Biochemist: The target is a DUF4864 domain-containing protein from a Paracoccaceae bacterium: MKTIIFSLFLLIWPTASFASDTDTIEIQETISQQISSFQVDDFEKAFTFASPSIKSMFGNSKNFGKMVRRGFPMVWRTKGVTYLELSILNGDPVQRVMITDINAEIFILNYIMTKTDKGWKIRGVTIDERPST

The starting nanobody is: QVQLQESGGGLVQAGGSLRLSCKASGIKLSDFWMTWYRQAPGKERELVALIMPNGNFLTVDSVKGRFTISRDNVQNTVYLEMNNLKPEDTAVYYCNAFNQRSDENYWGQGTQVTVSS

Backbone model:
């Protein structure tokens, strides 16, 4: 009877889900380490978490640091970090992150991640529009 | 094929103005981070200005108040308006286009800007 074999196949699916949980931990650790590096102006270390394309675009950590301070001040000086859902968009993980800045303002950031031979790297960050009052 | 073509460089006296253009073909500029870099001989490539897909932009402190970045989505062109030029602004200026979602990254060939005293 094929029904018993079909039931055994369903038990294998939870094991594959377990590998996805490891990726979530590593993705969140990567993002946390970059944000922590920004807090102490260690842009050289922060740049190591960027994808090869981001490294090629900015060329060095000095250019990258200028962009972060001017374009993403909420991650440069951060009061709180909360990880929201992790989703897949076009085959790439996107980690949503709630950032509380030093003025207690809330931002929702979308971290586009890419896997490399050196681990998970940050390929892009978008900011959701804040609600108007 | 994707091409970024810079124009508007040249020789100008100190205090003068130039407008650099970066015209794109094969991509829709509004989907890209558009960045101007410059490189003087023997120096590292330096970020000058960028504009994001959402329209947010920045200029670096060394050119703040003198340079302005803008984008024309109809002409599929990004501009760098350079005012009160100084000899220190002498460099090859490069246009870059980057798409975070697709991981596409394109560079122009560069345009020379020379500011004489």

Structural biologist: All structures and binding outcomes here are predictions, with no experiment behind them.

Biochemist: Numbering each chain sequentially, what does F57→T in the nanobody's CDR2 do?

Structural biologist: It is predicted to boost binding. The phenylalanine has no lasting contact with the target, while threonine just grazes target R70. A smaller, polar side chain may sit more easily there, though so light a contact explains little. This mutant becomes the parent sequence.

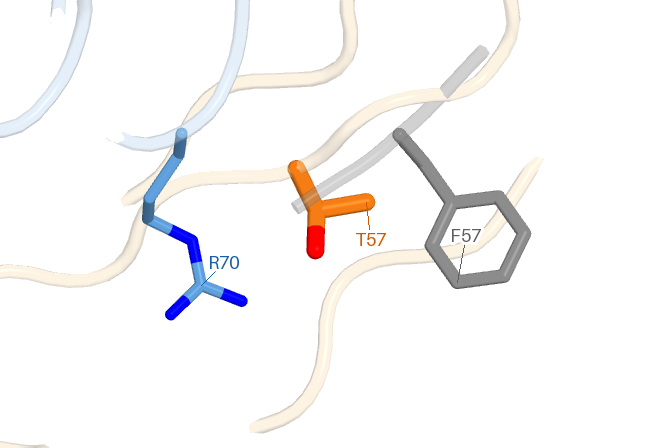
F57→T beside target R70, with the old side chain gray, the new one orange and the target's residues blue. Each close-up shows one of several predicted models, with close polar atoms joined by dashes; the text counts only contacts that most of the models share.

Biochemist: What about R101→L with D103→N in CDR3?

Structural biologist: Predicted binding is improved. Arginine lies against target I112 and hydrogen-bonds to target R123 and T126, whereas leucine simply rests on T126. Position 103 loosens against target R123, and nanobody F98 eases off target M57. These mostly lost contacts don't explain the gain, but both mutations are kept.

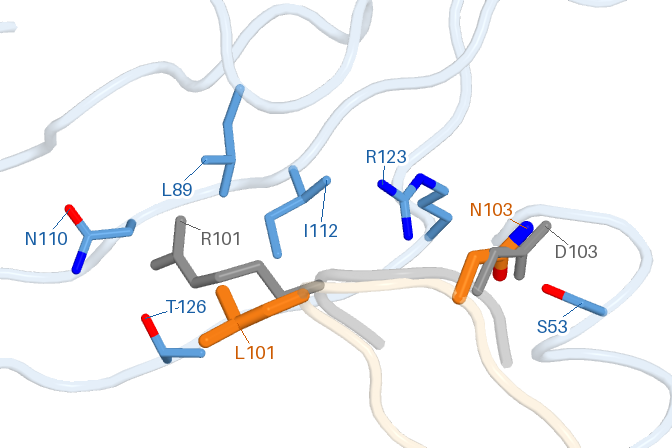
R101→L and D103→N, with target residues including I112, R123 and T126.

Biochemist: And T35→I in CDR1 with L50→G in CDR2?

Structural biologist: The calculation strongly disfavors that mutant. Isoleucine presses more closely on target M57 than threonine does, but glycine gives up the leucine's contact with target F58, and nanobody W33 loses target F72. Removing the leucine probably leaves a hole in a hydrophobic patch. The parent sequence stands.

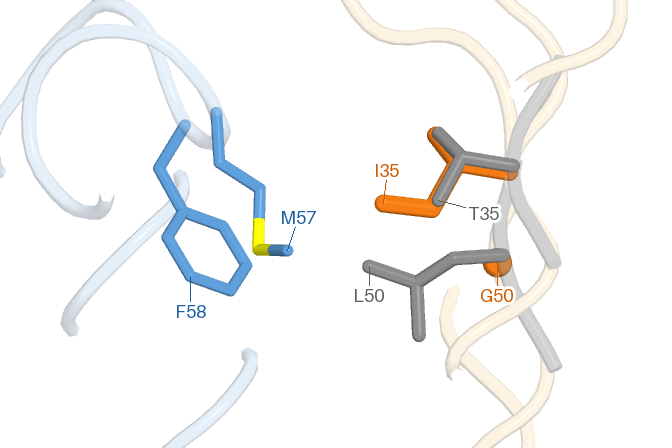
T35→I and L50→G, with target M57 and F58.

Biochemist: How does L50→T fare with T57→W?

Structural biologist: Predicted affinity is much lower, so neither is kept. Threonine at 50 loses target F58 and only brushes target M57. At 57, a backbone hydrogen bond that the parent sequence now makes to target R70 fades to a glancing touch. Nanobody L47 and L101 also lose target N63 and T126, respectively. Either mutation could be responsible.

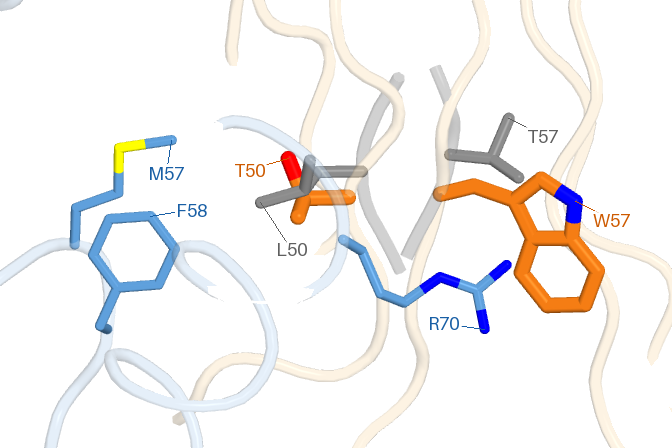
L50→T and T57→W, with target M57, F58 and R70.

Biochemist: What about L50→F together with F98→I in CDR3?

Structural biologist: The pair is predicted to diminish binding and is dropped. Phenylalanine at 50 keeps target F58 and adds M67, while position 98 skims target M57 with either side chain. Further contacts appear elsewhere, so the contacts don't account for the decline.

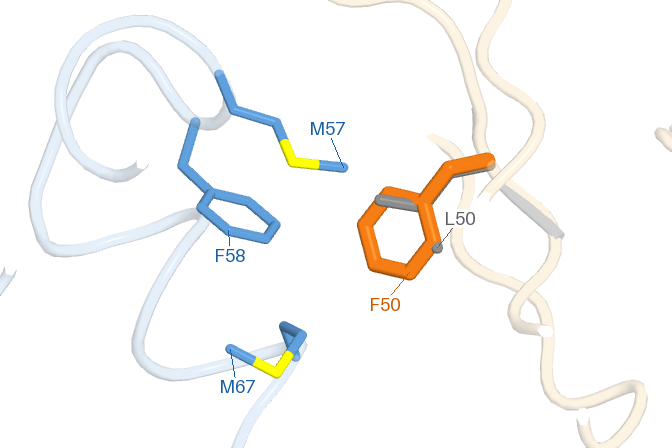
L50→F, with target M57, F58 and M67.

Biochemist: What does F32→Y in CDR1 do?

Structural biologist: Predicted binding is essentially unchanged. Neither ring engages the target steadily, so the added hydroxyl presumably finds no partner there. The parent sequence keeps F32.

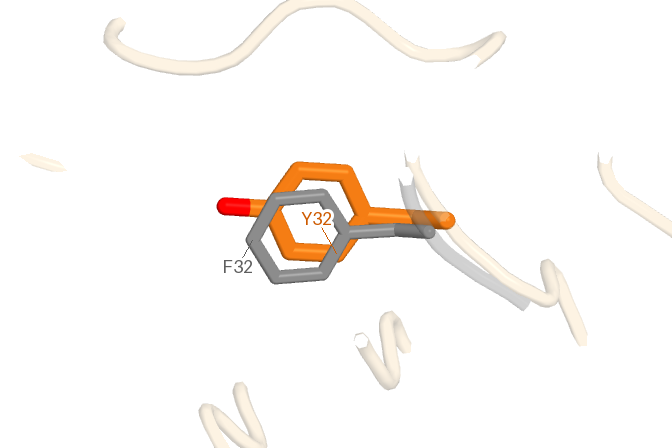
F32→Y, with no target residue near enough to draw.

Biochemist: And M52→F with L58→D, both in CDR2?

Structural biologist: That is predicted to be very harmful. Phenylalanine keeps the methionine's contacts with target M67 and G71 and adds R70. Aspartate forms a salt bridge with target K66 and reaches R70, but loses the leucine's contact with target M67. An exposed charge pair may be poor compensation for hydrophobic packing, though the rigid ring at 52 could also contribute. Both are discarded.

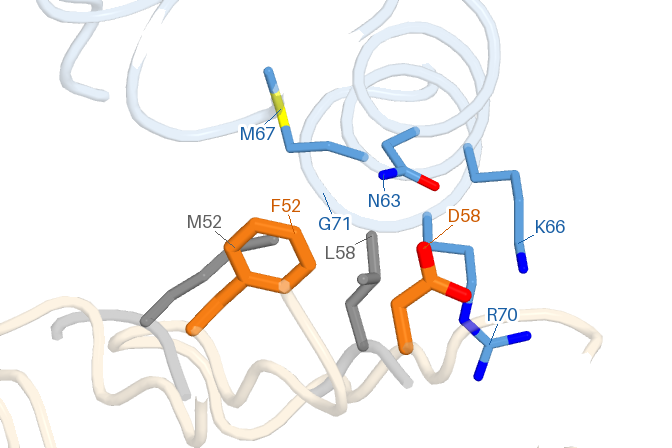
M52→F and L58→D, with target N63, K66, M67, R70 and G71.

Biochemist: What happens with N54→R in CDR2 and Q100→M in CDR3?

Structural biologist: Predicted affinity is higher. Asparagine has no stable partner, while the longer arginine reaches target I127. Methionine retains the backbone hydrogen bond to target R123 and the contact with G124, but gives up the glutamine's contact with target T126 and its bond to the V125 backbone. Nanobody L101 shifts from target T126 to L89, nanobody F98 regains target M57, and nanobody N56 meets target G71. Neither mutation can be credited alone, and both enter the parent sequence.

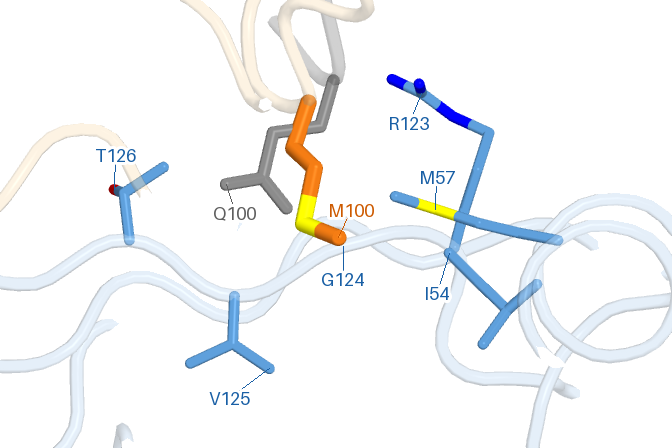
Q100→M, with target residues including R123, G124, V125 and T126.

Biochemist: How about N56→L with L58→Y in CDR2?

Structural biologist: Predicted binding is reduced. Leucine at 56 still lies against target R70 and G71 but loses the hydrogen bond to the R70 backbone. Tyrosine keeps target K66 and M67 and adds a hydrogen bond to N63. Among other shifts, nanobody T59 and N103 lose their bonds to target K66 and R123. The losses may outweigh the gains, and the parent sequence stays.

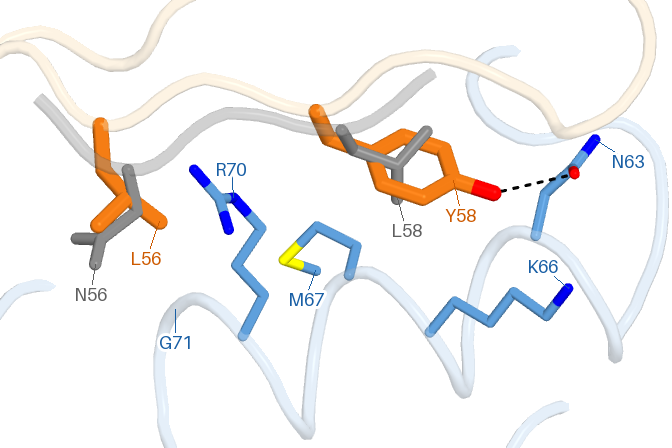
N56→L and L58→Y, with target N63, K66, M67, R70 and G71.

Biochemist: And N56→S alone?

Structural biologist: It is predicted to be harmless, but brings no gain and isn't adopted. Serine gives up the packing against target R70 and G71 yet keeps the hydrogen bond to the R70 backbone, which suggests that the bond matters more here.

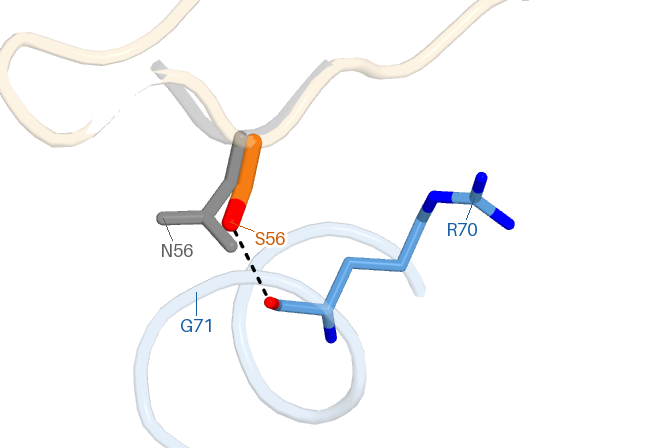
N56→S, with target R70 and G71.

Biochemist: What does F32→Y do in the current parent sequence?

Structural biologist: The calculation is again indifferent. Neither side chain holds a contact with the target, and phenylalanine stays.

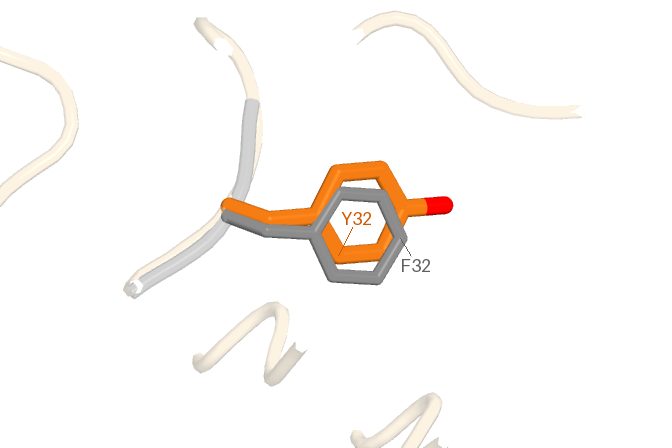
F32→Y, with no target residue within drawing distance.

Biochemist: What if N56→S is combined with S102→L in CDR3?

Structural biologist: Predicted binding is about the same, so neither is carried forward. Serine at 56 again preserves the bond to target R70. Position 102 goes from no regular contact to brushing target N90, apparently too little to matter.

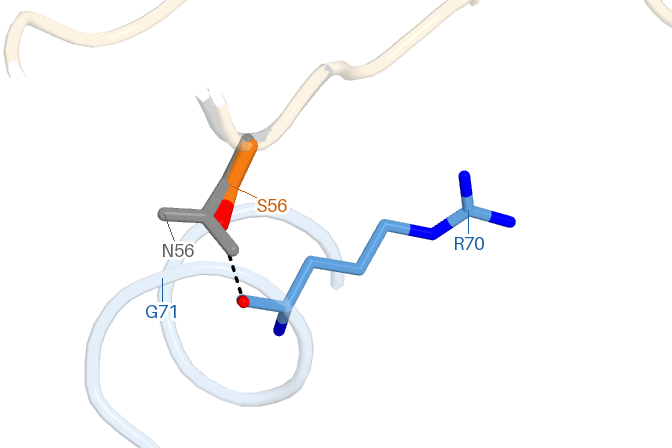
N56→S, shown with target R70 and G71.

Biochemist: And R54→A with L58→N?

Structural biologist: Predicted binding is greatly reduced. Alanine loses target I127, and asparagine keeps target K66 but loses M67. Nanobody W33 and L47 also part from target F58 and N63, respectively. Lost packing is the likely cause, though the two mutations can't be separated. Neither is kept.

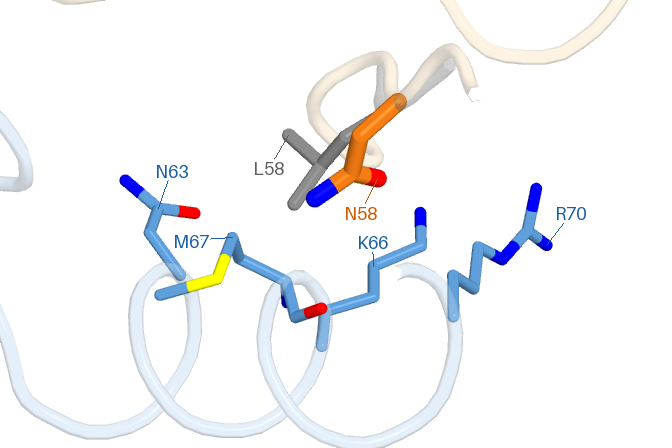
L58→N, with target N63, K66, M67 and R70.

Biochemist: What about M52→I with N103→P?

Structural biologist: This mutant is disfavored by the calculation and set aside. Isoleucine holds target M67 but loses G71, perhaps because it is shorter than methionine. Proline still sits against target R123, but the asparagine's hydrogen bond to it is gone. Either loss could matter.

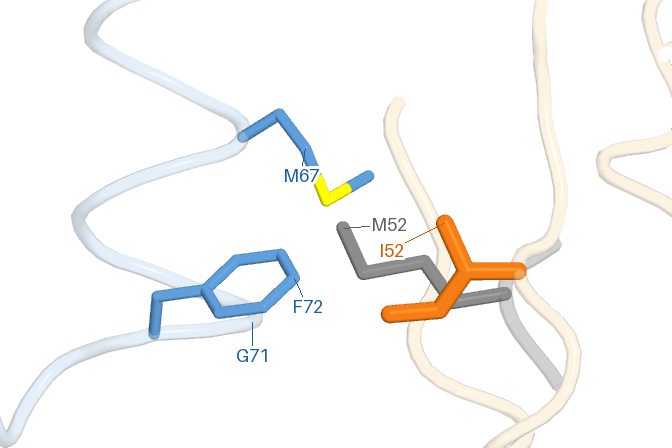
M52→I, with target M67, G71 and F72.

Biochemist: And M52→F with L58→R?

Structural biologist: Predicted affinity is far lower, and the parent sequence is retained. M52 and L58 normally both cover target M67, but this mutant can't be placed reliably on the target, so its contacts are unknown. Repulsion between the arginine and target K66 and R70 is only a guess.

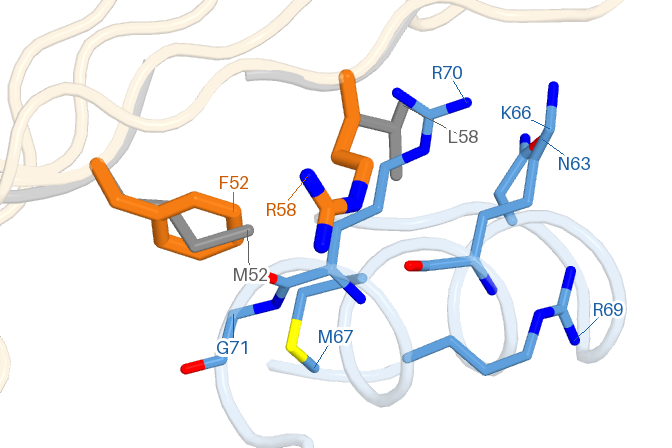
M52→F and L58→R laid onto the parent sequence's pose, with target residues including K66, M67 and R70.

Biochemist: Which design comes out best overall?

Structural biologist: The one carrying F57→T, R101→L, D103→N, N54→R and Q100→M. Its predicted binding is greatly improved over the start, and its interface is modelled with confidence.

Its sequence is: QVQLQESGGGLVQAGGSLRLSCKASGIKLSDFWMTWYRQAPGKERELVALIMPRGNTLTVDSVKGRFTISRDNVQNTVYLEMNNLKPEDTAVYYCNAFNMLSNENYWGQGTQVTVSS

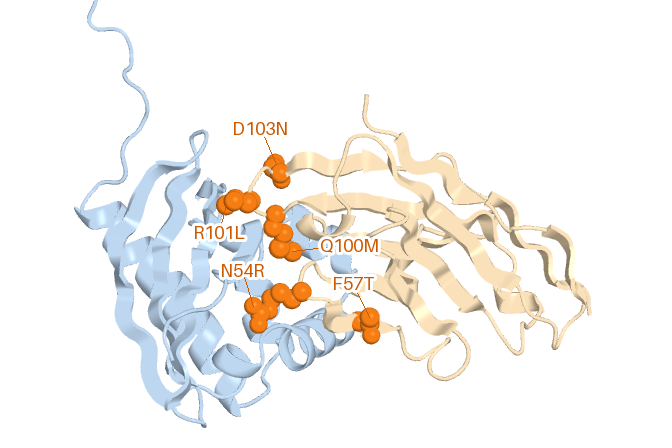
The whole final complex, with the target pale blue, the nanobody pale orange and side chains that differ from the start as orange spheres.

Biochemist: So what does this target want from a binder?

Structural biologist: The predictions favor hydrophobic cover for target M57, F58, M67 and F72, supplied by nanobody W33, Y37, L47, L50, M52, L58 and F98. Leucine at 50 and 58 and methionine at 52 look best suited, although their replacements all come paired with another mutation.

Around that patch they favor polar contacts: threonine at 57, a small hydrogen-bonding side chain at 56 for the backbone of target R70, and nanobody D61 forming salt bridges with target K62 and K66. Along the target's strands, the favored nanobody sets R54 on target I127 and L101 on target L89 and I112, while its N103 and the backbone of M100 bond to target R123. Nanobody positions 32 and 102 seem to matter little.

The predictions argue against shrinking or enlarging the side chain at 50, placing branched or aromatic residues at 52, and putting charged or polar residues at 58, even when they offer a new salt bridge or hydrogen bond.